Target, the energy transducer TonB from Trinickia: MAKQPPSASASSSAIPEHQASAVVASEAQTEPIFNAAYLHNPAPDYPPMALQRRWEGTVLLKVRVLADGRAEQVTVITSSGHASLDDAAVQAVTAWRFIPARRAGEAIDGWVHVPLVFKAE

Starting design, a 64-residue minibinder: SEEEKFERFVKRAKEIIEEIRKKKGEELAREMYEEFLEALPAARGNSWLRNQFLELLKYKLNAQ

Backbone model:
């Protein structure tokens, strides 16, 4: 038995705030956010050749967002069908700022999926 | 006009958020509505951002 007498375990059951708080905190985790106006995240540069050829598509990125709001890792999950669009999306998002994930009010590292659309208007 | 495009965006975003509420639940719909409100000041003058936000909504509706 590598623990204190059973009384410590039994006594804590009379004060449930720890267990309830831990469960709620786990379920209350938020995702990073990237579309808030005050972030000023710029659009990716549309690659000139892709725009000229009217290449379009959606790139799905998976982004690891650090607690300070910066992107640490940006990975293409689903290609747009065009490497130049995918690369432009990665380049842009790598420089973005995010509202980080939060758990129990504290900023934490988290992951978010970012769909980026290229539309030749 | 840009005003007409913005009004169309607002209408479409709310429609998709309602679909999210029906298919995915009220919690996700509330979260997306809050994000929608945060995006609105920039979305009025930024067609790229309007399109991007609609794609995020469609992704949330169809993903998971």
């Amino acid at each position: 038995m590598a623990k204190q007498p059973p009384s410590a375990s039994a006594s804590s059951s009379a004060i449930p705030e720890h267990q309830a708080s831990a469960v709620v905190a786990s379920e209350a985790q938020t995702e990073p956010i990237f579309n808030a106006a005050y972030l000023h995240n710029p659009a990716p540069d549309y690659p000139p050749m892709a725009l000229q050829r009217r290449w379009e598509g959606t790139v799905l990125l998976k982004v690891r967002v650090l607690a300070d709001g910066r992107a640490e890792q940006v990975t293409v999950i689903t290609s747009s069908g065009h490497a130049s669009l995918d690369d432009a999306a990665v380049q842009a998002v790598t420089a973005w700022r995010f509202i980080p994930a939060r758990r129990a009010g504290e900023a934490i590292d988290g992951w978010v999926h970012v769909p980026l659309v290229f539309k030749a208007e | 006009s840009e005003e007409e495009k913005f009004e169309r965006f607002v209408k479409r975003a709310k429609e998709i958020i309602e679909e999210i509420r029906k298919k995915k639940g009220e919690e996700l719909a509330r979260e997306m509505y809050e994000e929608f409100l945060e995006a609105l000041p920039a979305a009025r003058g930024n067609s790229w951002l309007r399109n991007q936000f609609l794609e995020l909504l469609k992704y949330k509706l169809n993903a998971q």

The site combines a stretch of target loop and helix around E31 to A37, a patch including P44 and W96, and strand residues L60, H113 and P115 to V117. Binder helix 2 lies along the first stretch, while helix 3 reaches all three areas. All structures and binding outcomes here are computed, not measured. Each design makes one substitution in the parent, the best design so far.

## Design 1: position 59

Q: Is this binder improved by Y to L at position 59?

A: It appears not; predicted binding worsens sharply. Leucine still touches target L60 but loses P115 and H113, including the H113 hydrogen bond. Helix 2 also loses contacts. Tyrosine's reach and hydroxyl probably both matter.

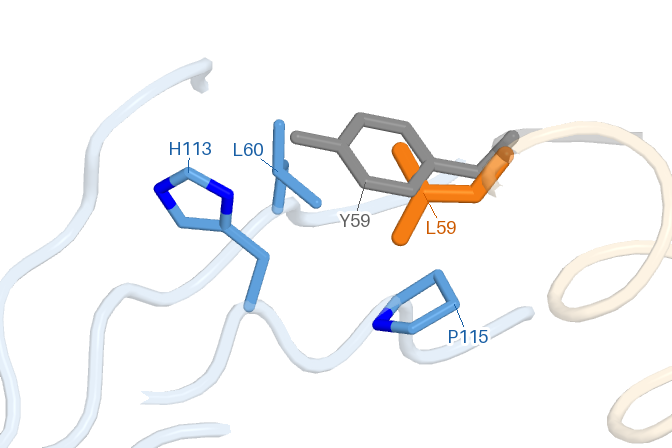
Y (gray) to L (orange) at position 59, with target L60, H113 and P115 in blue. Only one of the repeated predictions is pictured each time, with dashes for its possible hydrogen bonds; the text follows the consensus of the predictions, so the two can differ.

## Design 2: position 38

Q: Would E to Q at position 38 leave binding unaffected?

A: No, predicted binding drops steeply. Glutamate rests against target A36 and forms a backbone-to-backbone hydrogen bond with A37; glutamine only grazes both. Since either has the same backbone, removing the charge may act indirectly on helix placement.

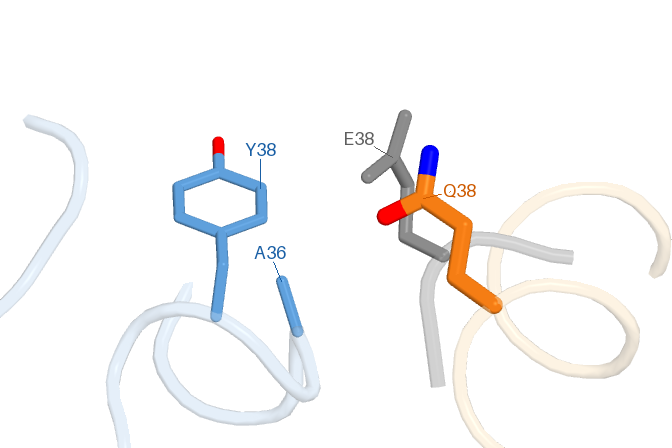
E to Q at position 38, with target A36 and Y38.

## Design 3: position 55

Q: Is E to R at position 55 neutral for binding?

A: No, it is predicted to be very detrimental. Glutamate lies against target V117. With the longer, positive arginine, the binder cannot be placed reliably, so contacts offer no explanation.

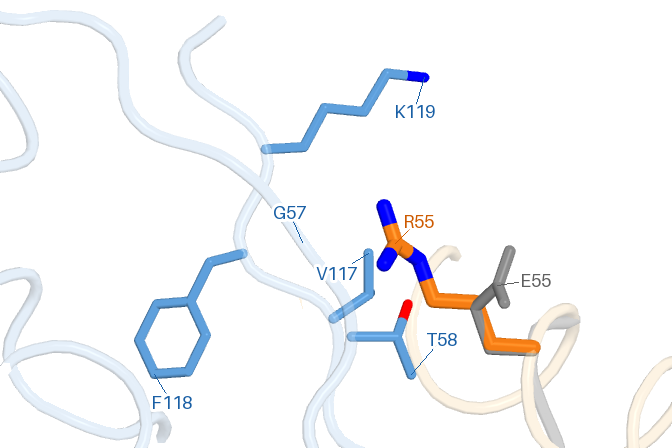
E to R at position 55, overlaid on the parent's pose, with target T58, V117 and K119.

## Design 4: position 56

Q: How does L to F at position 56 change binding?

A: It boosts predicted binding, and this design becomes the parent. Leucine touches target F34 and P115, phenylalanine only F34. Favorable packing between aromatic rings may outweigh the lost contact.

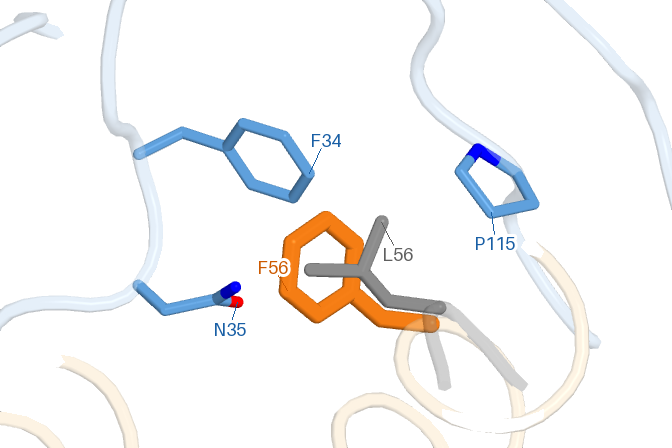
L to F at position 56, with target F34, N35 and P115.

## Design 5: position 56

Q: Is the binder improved by F to W at position 56?

A: It appears not; modelled binding worsens. Tryptophan keeps target F34 and adds P115, so contacts alone do not explain the decline. Its larger rings may fit less comfortably.

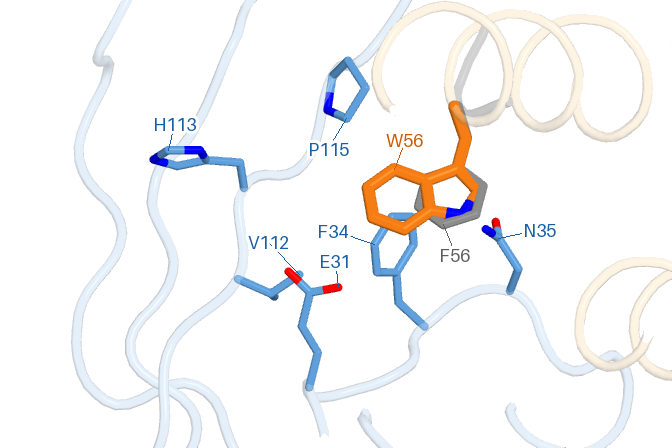
F to W at position 56, with target F34, H113 and P115.

## Design 6: position 52

Q: Would Q to L at position 52 leave binding unaffected?

A: No, binding is expected to drop. Leucine keeps contact with target L116 and adds F34, but its nonpolar side chain cannot replace glutamine's hydrogen bonds to the P115 and V117 backbone, the likely cost.

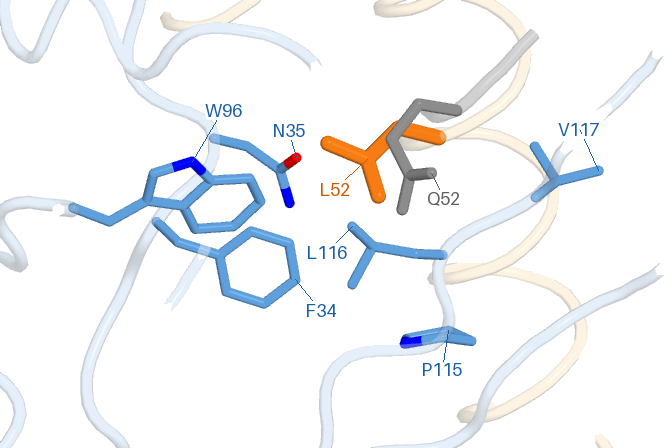
Q to L at position 52, with target F34 and P115 to V117.

## Design 7: position 39

Q: Is A to V at position 39 a neutral substitution?

A: Yes, predicted binding is about the same, and the parent keeps alanine. Both residues sit against target N35, and the extra bulk finds no new partner.

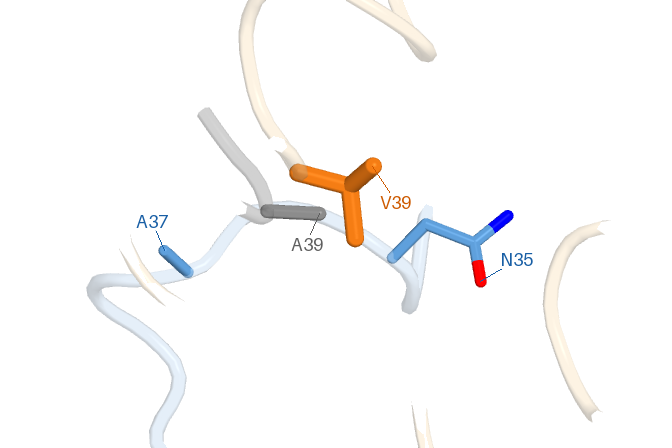
A to V at position 39, with target N35 and A37.

## Design 8: position 52

Q: What does Q to N at position 52 do to binding?

A: It strengthens predicted binding and is carried forward. Asparagine gives up packing against target L116 but keeps the hydrogen bonds to the P115 and V117 backbone. A shorter side chain may sacrifice less freedom in making them.

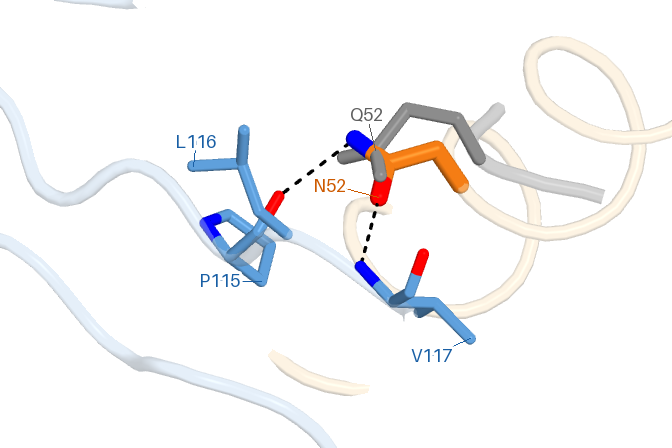
Q to N at position 52, with target P115, L116 and V117.

## Design 9: position 51

Q: Does N to F at position 51 improve the binder?

A: It appears not; the prediction is far worse. In the parent, asparagine just brushes target V117, K119 and E121. A hydrophobic ring may suit these partly charged surroundings poorly, though the variant has no dependable pose to check.

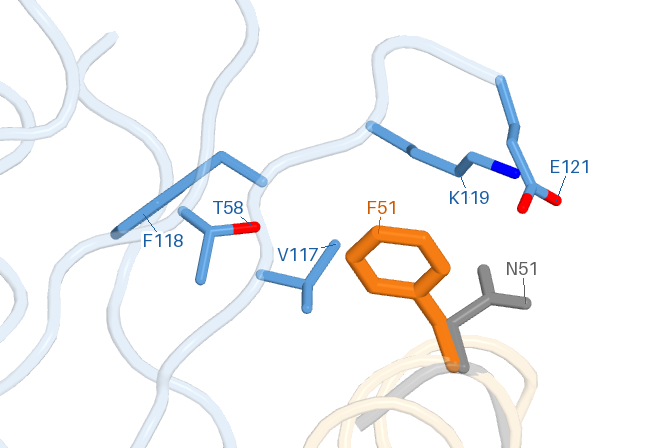
N to F at position 51, overlaid on the parent's pose, with target V117, K119 and E121.

## Design 10: position 56

Q: Would binding be unaffected by F to S at position 56?

A: No, computed binding falls sharply. In the current parent, phenylalanine touches both target F34 and P115. Small, polar serine keeps only P115, probably leaving a gap, and binder E35 loses a hydrogen bond to target N35.

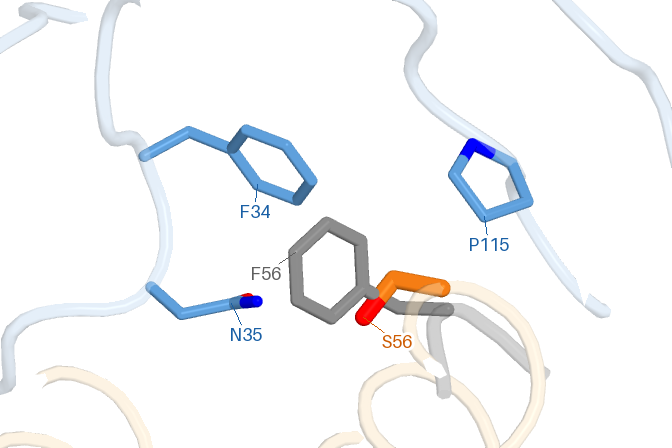
F to S at position 56, with target F34, N35 and P115.

## Design 11: position 35

Q: Is E to D at position 35 neutral for binding?

A: No, it is predicted to be highly detrimental. Glutamate lies against target I33 and hydrogen-bonds to N35; aspartate merely skims I33. With charge unchanged, lost reach is the likely cause.

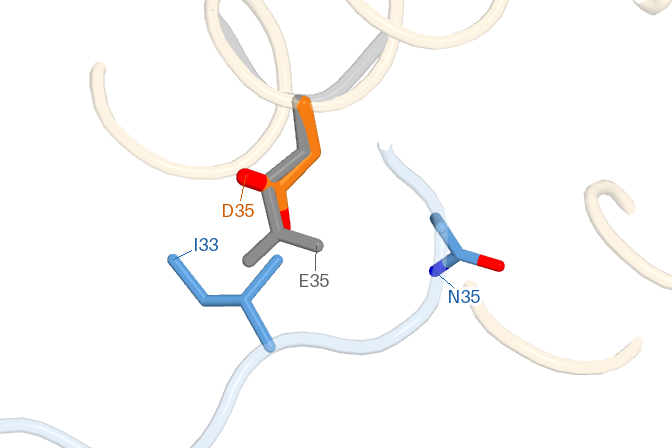
E to D at position 35, with target I33 and N35.

## Design 12: position 56

Q: How does F to L at position 56 change binding?

A: It greatly erodes predicted binding. Leucine now touches target F34 but not P115. Helix 2 loses hydrogen bonds to target N35 and A37 while helix 3 gains contacts with target Y38, suggesting that phenylalanine helps seat the whole binder.

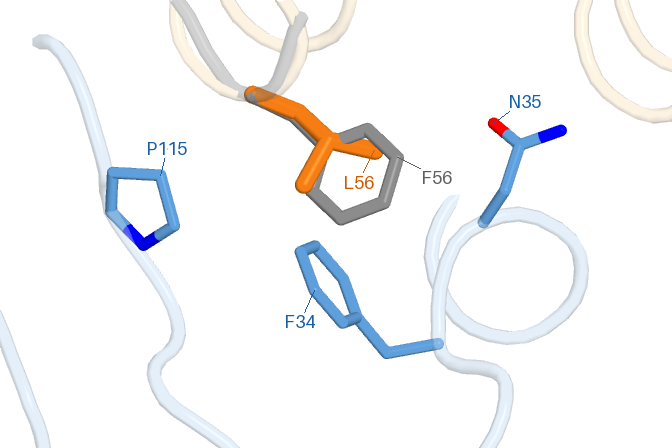
F to L at position 56, with target F34, N35 and P115.

## Design 13: position 60

Q: Is the binder improved by K to Q at position 60?

A: It appears not; modelled binding weakens. Lysine's salt bridge to target E31 gives way to contact with P32. The binder shifts, with helix 2 gaining contacts at target F34 and N35 and losing some at A36 and A37. The charge pair may hold the alignment.

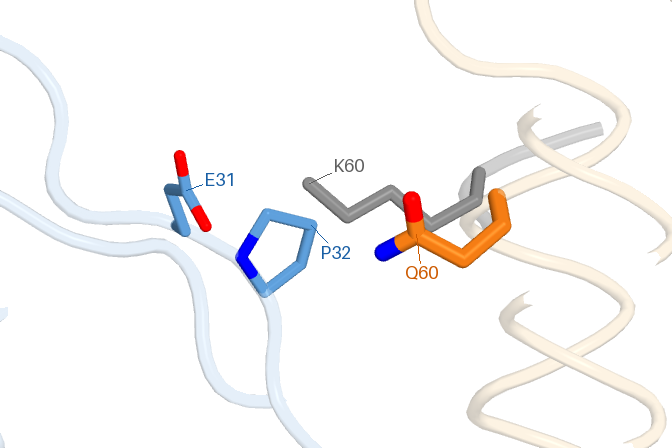
K to Q at position 60, with target E31 and P32.

## Design 14: position 52

Q: Would N to P at position 52 leave binding unaffected?

A: No, predicted binding plunges, and the binder's placement becomes uncertain. Proline cannot make asparagine's hydrogen bonds to the target backbone at P115 and V117, and it may also distort helix 3.

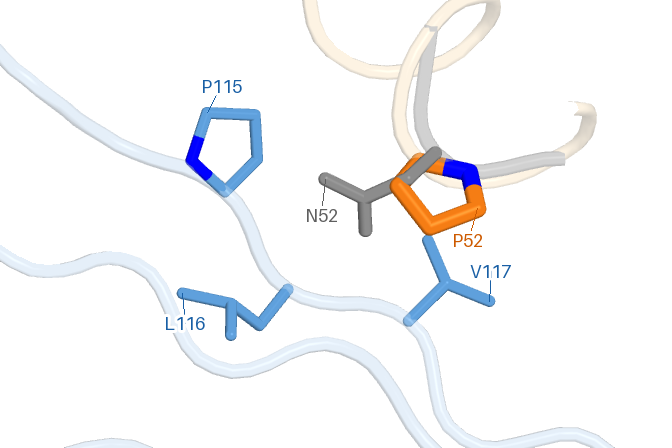
N to P at position 52, overlaid on the parent's pose, with target P115 to V117.

## Design 15: position 48

Q: Is W to E at position 48 a neutral substitution?

A: No, it severely harms predicted binding. Tryptophan nestles against target A43, P44, W96 and L116 and hydrogen-bonds to the V117 backbone. Glutamate finds no consistent partner and the binder sits differently, suggesting the loss of a hydrophobic anchor.

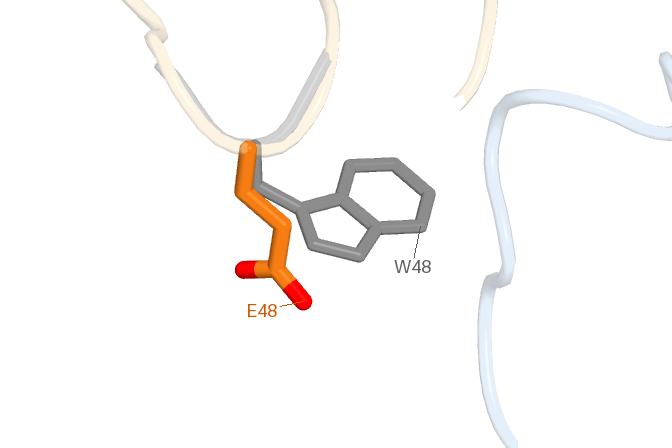
W to E at position 48, with the parent overlaid on the new pose and no target residue close enough to draw.

## Design 16: position 51

Q: What does N to R at position 51 do to binding?

A: It boosts predicted binding, making this the parent. Where asparagine scarcely reaches the target, arginine lies along V117 and K119 and forms a salt bridge with E121. Length and positive charge probably both help.

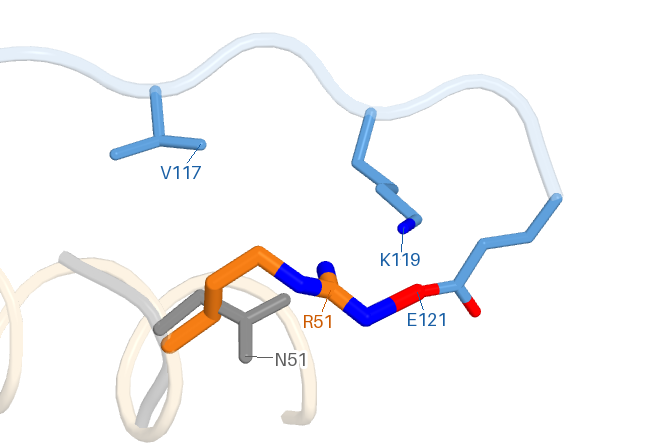
N to R at position 51, with target V117, K119 and E121.

## Design 17: position 55

Q: Does E to Q at position 55 improve the binder?

A: It appears not; predicted binding hardly changes, so glutamate stays. Glutamine keeps target V117 and adds P115, while binder R51 comes close to the similarly charged target K119. These effects may cancel; a negative charge at position 55 seems dispensable.

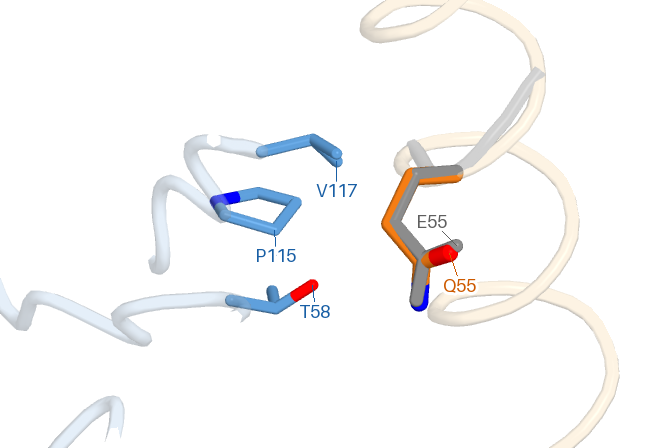
E to Q at position 55, with target T58, P115 and V117.

## What the target wants

Design 16 is the best overall, with far better predicted binding than the start and a confidently modelled interface. It carries L to F at position 56, Q to N at position 52 and N to R at position 51.

Final sequence: SEEEKFERFVKRAKEIIEEIRKKKGEELAREMYEEFLEALPAARGNSWLRRNFLEFLKYKLNAQ

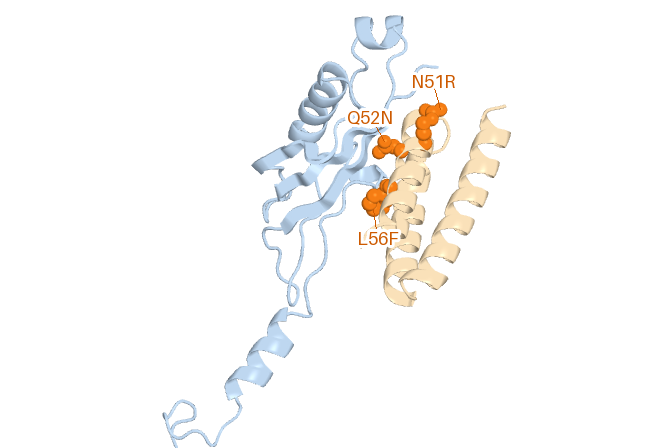
The final complex, with the target pale blue, the binder pale orange and the substituted side chains as orange spheres.

The predictions favor aromatic anchors on binder helix 3: W48 against target P44, W96 and L116; F56 against F34 and P115; and Y59 against L60 and H113. Around them, they favor a short polar N52 bonding to the target backbone, and positive R51 and K60 pairing with target E121 and E31. On helix 2, they favor glutamates at positions 35 and 38, along target I33 to A37.

Binder position 39 tolerates valine, and 55 tolerates glutamine. The predictions argue against arginine at 55, phenylalanine at 51, leucine or proline at 52, shrinking the aromatic anchors, or enlarging F56 to tryptophan. Even shortening E35 or neutralizing E38 carries a large predicted cost.